A tryptophan, a few aliphatic side chains and stretches of available backbone lie among acidic residues at this site on TsaE, a bacterial tRNA threonylcarbamoyladenosine biosynthesis protein. A binder has to cover the nonpolar groups while accommodating the charges and hydrogen-bonding groups around them.

Target sequence: MKSYLATSEDTEQFGAKLWQVLPPKALVFLQGDLGAGKTTLVRGFLRAGGFSGAIKSPTYTLVEEYSIGTQKIFHFDLYRLSEPEELEWIGINDYFDQNSLCFIEWPTKGAGFLPMPDYEISLMNHGSGRQIIMQTLKNL

Starting nanobody (VHH): QVQLQESGGGLVQAGGSLRLSCAASGNISSIDAVGWYRQAPGKEREFVAGIFRSRTNYADSVKGRFTISRDNAKNTVYLQMNSLKPEDTAVYYCAALGFALEKTYWGQGTQVTVSS

Predicted structure:
Amino acid sequence: MKSYLATSEDTEQFGAKLWQVLPPKALVFLQGDLGAGKTTLVRGFLRAGGFSGAIKSPTYTLVEEYSIGTQKIFHFDLYRLSEPEELEWIGINDYFDQNSLCFIEWPTKGAGFLPMPDYEISLMNHGSGRQIIMQTLKNL
Amino acid sequence: QVQLQESGGGLVQAGGSLRLSCAASGNISSIDAVGWYRQAPGKEREFVAGIFRSRTNYADSVKGRFTISRDNAKNTVYLQMNSLKPEDTAVYYCAALGFALEKTYWGQGTQVTVSS
């Protein structure tokens, strides 16, 4: 799936659509440069699900955790990861084994220590806005 | 600036137990995760056990025999090693990870030797 996002509000609306289409258990990789709108996308997703609290970027904390009713959501940012092997220290696969939806920003920083995602979402510069591409990698 | 000091290594017979300690000092508020690694002669350094927030994880080779735990009052992480095998012989390293600083801190290592 491919779409043009002219504004940050369009990015949030794409995130809101993801709340409607993503299964309750999934691993989602978010690709894109710094400032491409990855966190804005996750904010839109969480708001559409009814989360009203503060939504913080996990850049300095590695992971932020959210609960919406019985739905668990984990939002990772691997940007500040020094070595991929450090994912072993945090037990990252235990997060994926839960009945939860996981978003991972900067997944290439964890190369070799992350499983194949169910979905990959790429945000790229295009004119004055962004192009978003979403691919399903596992489930048909 | 974080300093890690390992202790508790030594010589033990197969089937025996040891408890390793990793005491942290300095800017310990910057530490997000702590792990134990080991390196046997002629082998690559391998992951043993890790603790992050309330979660623990283990390498398959030690699961069920080793337990990692934390005493926050003492800023110390422990590795309880039971049912030791000669294959567990290695230098054991404590390591600490600080995401805000993009920095890994390593201890000096402690020798564990398991005789048959």

Every structure and outcome here reflects a prediction model's view of the interface, not a laboratory measurement. Numbering is sequential along each chain and follows no antibody scheme.

At the start, the binder surrounds target W89 with framework residues Y37 and F47 and CDR3 residues A95, L97 and T104. CDR2 reaches target T61, L62, V63 and Y95, while the CDR3 backbone hydrogen-bonds to target R80 and S82. Each step edits the incumbent, the best design so far.

## Step 1: E102R

In CDR3, E102 rests against target R80 and makes a backbone hydrogen bond to target S82. With E102R the design ranks better and becomes the incumbent. The arginine still lies against R80, but loses the S82 bond and sits near the like charge of target K109. These contacts do not explain the gain, though a more positive binder may suit a largely acidic site.

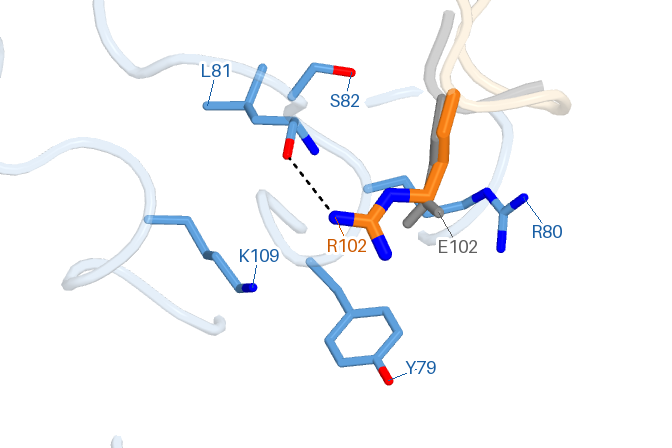
E102R beside target R80, S82 and K109, with the old side chain in gray, the new one in orange and target residues in blue. Here and below, any dashes link polar atoms that lie close in one sampled model; the text counts only contacts that most of the models share.

## Step 2: L97F/T104Y

This pair puts aromatic rings in CDR3, where L97 packs against target E86 and W89 and T104 also meets W89. The variant is predicted to bind far more weakly and is dropped. The model cannot place it with confidence. Crowding around W89 is plausible, but this step cannot assign it to either ring.

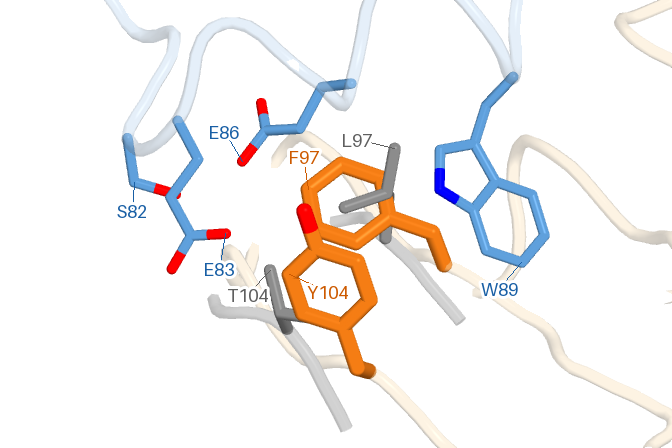
L97F/T104Y with target S82, E83, E86 and W89.

## Step 3: F52Y/A96P

F52 in CDR2 covers target L62, V63 and I90, while A96 in CDR3 only grazes target W89. F52Y/A96P ranks far worse, so the incumbent stays. No reliable binding geometry emerges. The tyrosine could push a hydroxyl into a nonpolar patch, or the proline could distort the base of CDR3.

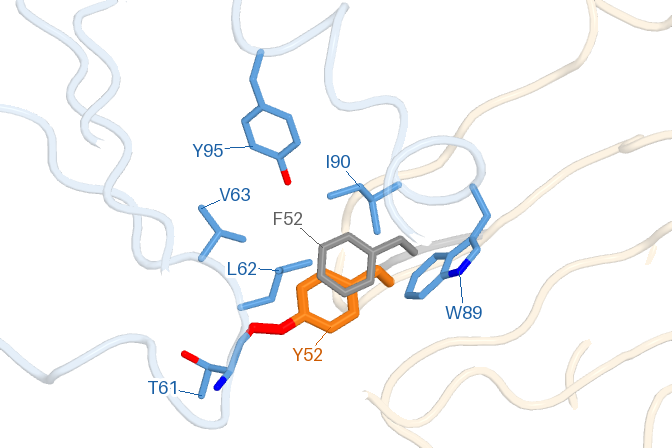
F52Y among target L62, V63, I90 and their neighbours.

## Step 4: V34I/G35I

Both edits place isoleucine in CDR1. The V34 backbone hydrogen-bonds to target W89, which G35 scarcely reaches. By the model, the variant is much less likely to bind, and it is set aside. Its placement is uncertain, but adjacent bulky, branched side chains may need more room than this region offers.

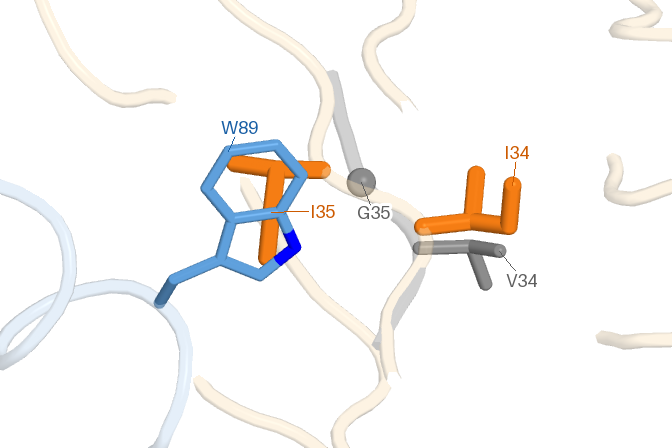
V34I/G35I near target W89, with the variant laid onto the earlier design's pose.

## Step 5: V34M/F99L

V34, with its backbone bond to target W89, becomes methionine. F99 in CDR3, which contacts target L62 and bonds through its backbone to target R80, becomes leucine. The design ranks about the same, and neither edit is kept. M34 only brushes W89, while L99 preserves both the L62 and R80 contacts, suggesting that position 99 does not need a ring.

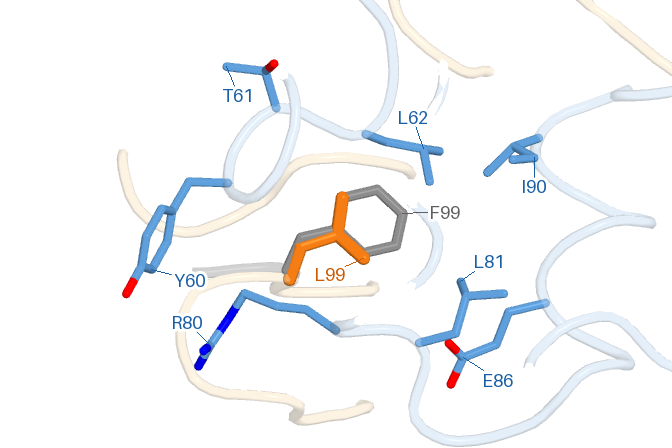
F99L with target L62, R80 and surrounding residues.

## Step 6: N57S

N57 in CDR2 lies against target G91, and N57S shortens it while keeping it polar. Predicted binding is essentially unchanged, and the incumbent remains. The serine hydrogen-bonds to the backbone of target E88 and W89, apparently an even trade for the G91 contact.

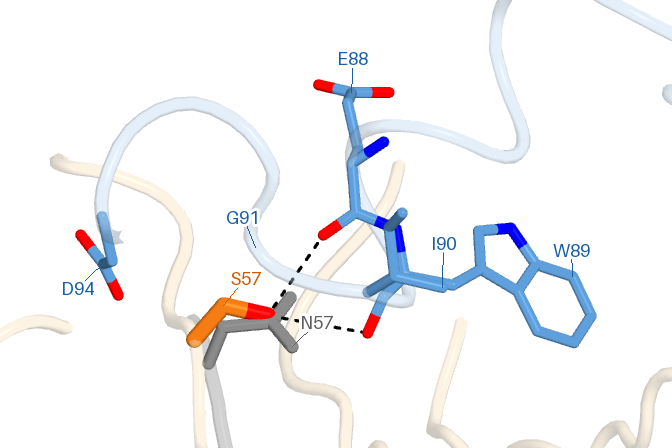
N57S beside target E88, W89 and G91.

## Step 7: R55L/A96F

R55 in CDR2 both hydrogen-bonds to and packs against target Y95, whereas A96 has only marginal contact with target W89. R55L/A96F underperforms in silico and is discarded. The model offers no dependable view of the new contacts. Leucine cannot reproduce arginine's side-chain hydrogen bond, and phenylalanine may be too large at 96, so either could be responsible.

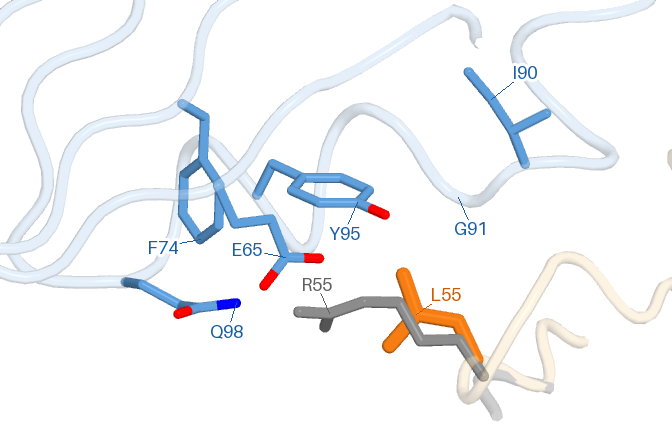
R55L with target E65, F74, Y95 and Q98.

## Step 8: V34N/G35A

V34N makes a CDR1 side chain polar where the backbone bonds to target W89, and G35A adds a methyl group where glycine hardly meets that tryptophan. The variant is expected to be a stronger binder, and both edits join E102R in the incumbent. A35 now packs against W89, while N34 only skims it. The methyl may fill a small gap that cannot take the isoleucine of step 4, although this pair alone does not separate the two edits.

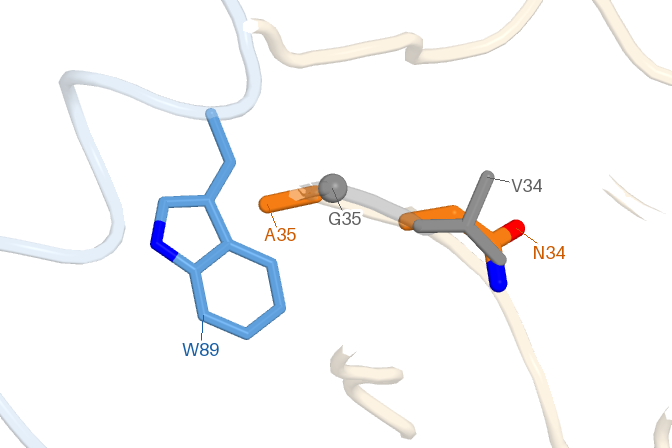
V34N/G35A next to target W89.

## Step 9: N57S/F99L

In the current incumbent, N57 touches target G91 and hydrogen-bonds to the backbone of target E88. F99 meets target L62 and has its backbone bond to target R80. N57S/F99L outperforms that design in silico, and both edits are carried forward.

S57 keeps the E88 bond, and L99 keeps the R80 bond while packing against R80 instead of L62. These edits brought no gain in steps 5 and 6, so the benefit may depend on combining them or on the altered CDR1. The contacts do not settle which.

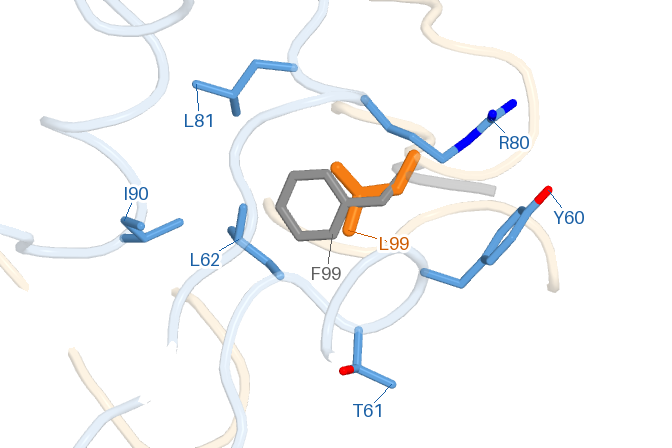
F99L among target T61, L62, R80 and L81.

## Step 10: A35G

A35G removes the methyl group that sits against target W89, leaving N34 in place. The design is predicted to bind much more weakly, so alanine stays. Glycine makes only glancing contact with the tryptophan. This single edit shows that A35 matters in the incumbent, probably because it completes the close packing around the indole ring.

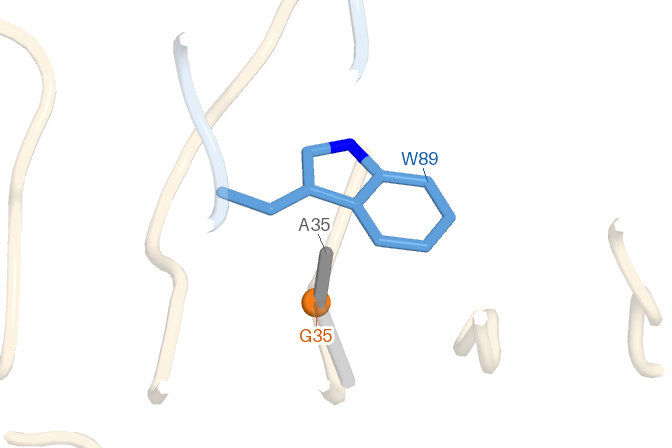
A35G beside target W89.

## Step 11: S30I/A35G

S30 in CDR1 has no consistent contact with the target. Here it becomes isoleucine, while A35 again gives up its methyl against target W89. The pair ranks far worse and is not kept. I30 finds no steady partner and G35 scarcely reaches W89. Given step 10, the missing methyl is probably explanation enough.

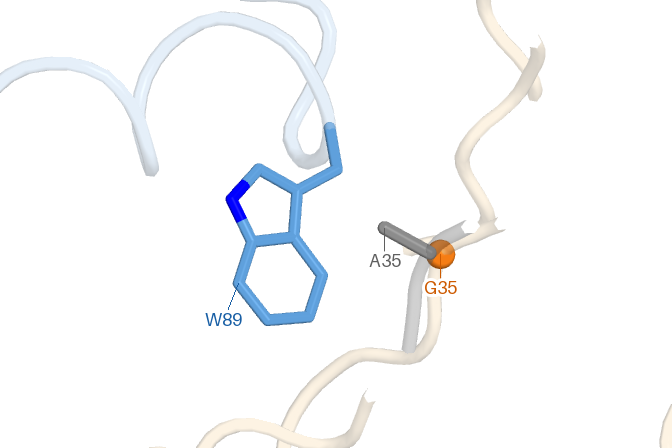
The A35G edit of this pair, with target W89.

## Step 12: L97F/T104Y

The edits of step 2 are applied to the present incumbent. L97 contacts target E86 and W89, and T104 now hydrogen-bonds to target S82 and E86 as well as touching W89. The variant is far less likely to bind, by the model, and is rejected. Once more it has no well-defined placement, so the intervening edits do not appear to make room for this pair.

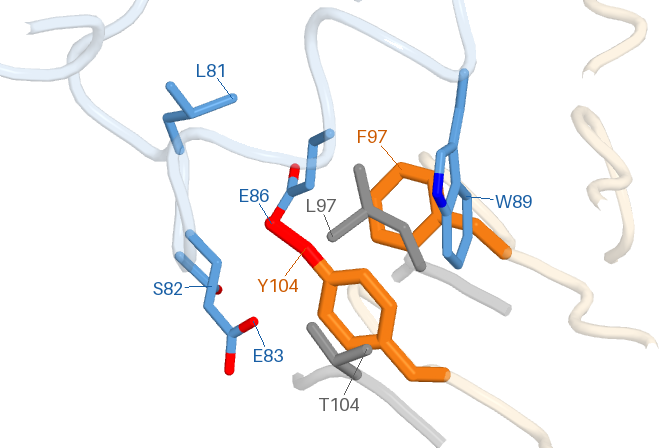
L97F/T104Y with target L81, S82, E86 and W89.

## Step 13: L97F

L97F alone enlarges the side chain facing target E86 and W89, with T104 retained. It ranks about level with the incumbent, which keeps its leucine. F97 holds those contacts and also reaches target L81 and S82. Elsewhere, binder A33 meets target W89, binder L99 meets target T61, and binder R102 bonds to the backbone of target Y79, all without a net gain.

Since F97 is tolerated, the loss in step 12 points to T104Y, alone or in combination with it. Tyrosine probably cannot fit where threonine's short side chain makes its hydrogen bonds.

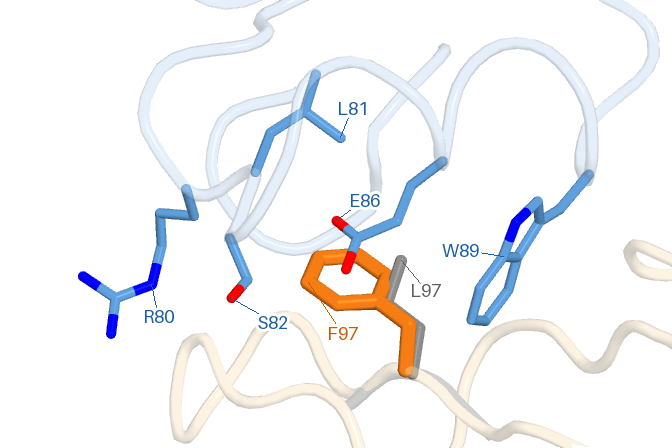
L97F with target R80, L81, S82, E86 and W89.

## Step 14: A35G/R53Q

R53 in CDR2 hydrogen-bonds to the backbone of target T61 and V63. It becomes glutamine, and A35, against target W89, becomes glycine. The result is expected to be a far weaker binder, and the incumbent stands. G35 has little contact with W89, Q53 only brushes target T61, V63 and Y95, and binder R55 loses its salt bridge to target E65. Glutamine may be too short for the backbone bonds, but A35G causes a large loss alone, so the cost of R53Q is unknown.

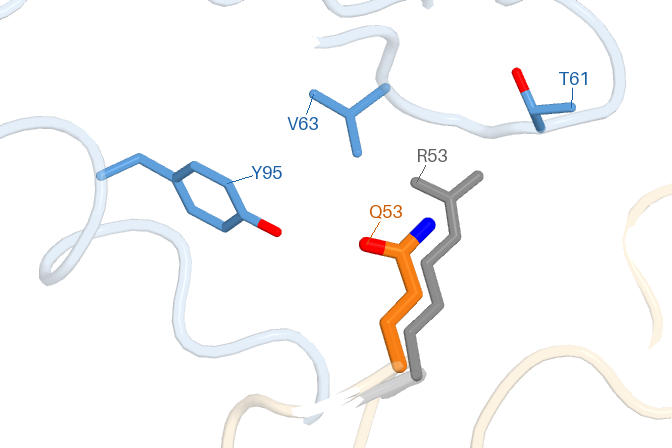
R53Q near target T61, V63 and Y95.

## Step 15: F52A

F52A removes the CDR2 ring that spans target L62, V63 and I90. The design underperforms by a wide margin in silico, and phenylalanine is retained. Alanine reaches only I90, and a new bond from binder R102 to the backbone of target Y79 does not compensate. The likely cause is that much of this nonpolar patch is left uncovered.

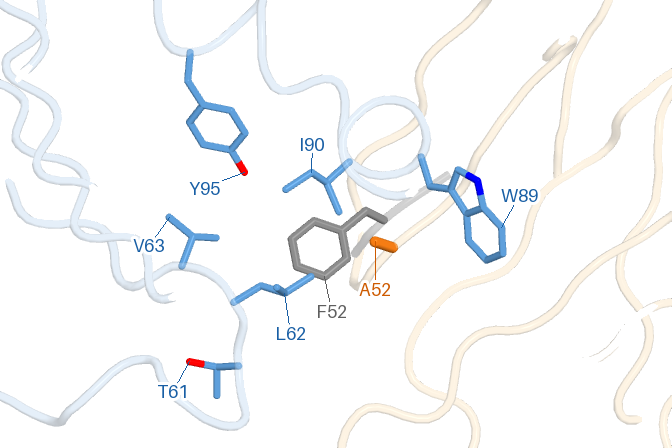
F52A with target L62, V63, I90 and nearby residues.

## Step 16: L97Q/K103W

In CDR3, L97 lies against target E86 and W89, while K103 just grazes target S82. L97Q/K103W ranks far worse and is not adopted. The model settles on no trustworthy arrangement. A polar amide may serve the tryptophan less well than leucine or phenylalanine does, or the bulk at 103 may disturb the loop.

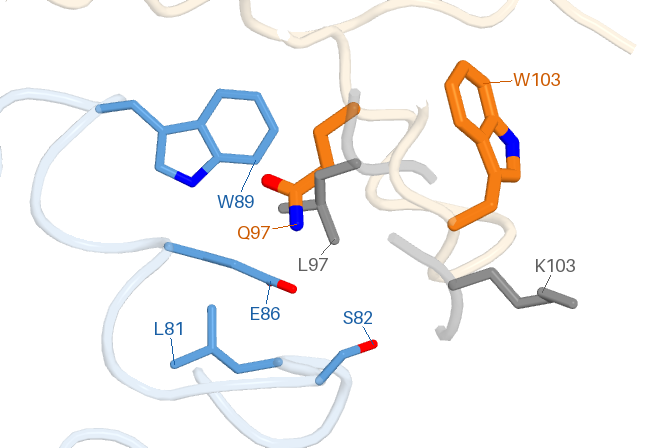
L97Q/K103W with target L81, S82, E86 and W89.

## The final design and what the target wants

The best design is the incumbent from step 9, V34N/G35A/N57S/F99L/E102R. It ranks far better than the start, and its interface is predicted with moderate confidence.

Final sequence: QVQLQESGGGLVQAGGSLRLSCAASGNISSIDANAWYRQAPGKEREFVAGIFRSRTSYADSVKGRFTISRDNAKNTVYLQMNSLKPEDTAVYYCAALGLALRKTYWGQGTQVTVSS

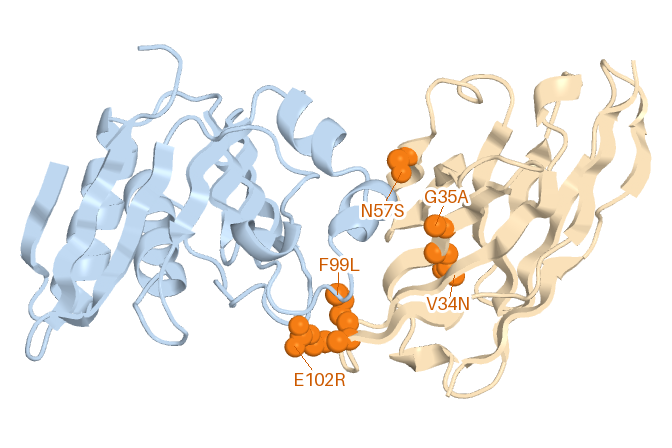
The whole final complex, with the target in pale blue, the binder in pale orange and side chains that differ from the start as orange spheres.

The predictions favor a snug, mostly nonpolar enclosure for target W89, formed by binder A35, Y37, F47, A95, L97 and T104. Position 35 does best with alanine: glycine is much worse, and isoleucine, tried only with V34I, also fares badly. Position 97 accepts leucine or phenylalanine, while 104 is best left as a small threonine that can bond to target S82 and E86. The other nonpolar anchor is binder F52, whose ring covers target L62, V63 and I90.

Around these anchors, the favored design keeps binder R53 for the target backbone and binder R55 for target E65 and Y95, although neither is tested alone. It has a small polar residue at 57, arginine rather than glutamate at 102, and backbone bonds from 99 and 100 to target R80, with leucine sufficient at 99.

The predictions argue against trimming binder A35 or F52 and against aromatic rings at both 97 and 104. Proline or phenylalanine at 96, tyrosine at 52, glutamine at 97 and tryptophan at 103 also call for caution, though each appears only in a pair. Overall, the model favors a close fit around the target's tryptophan and aliphatic patch over added bulk.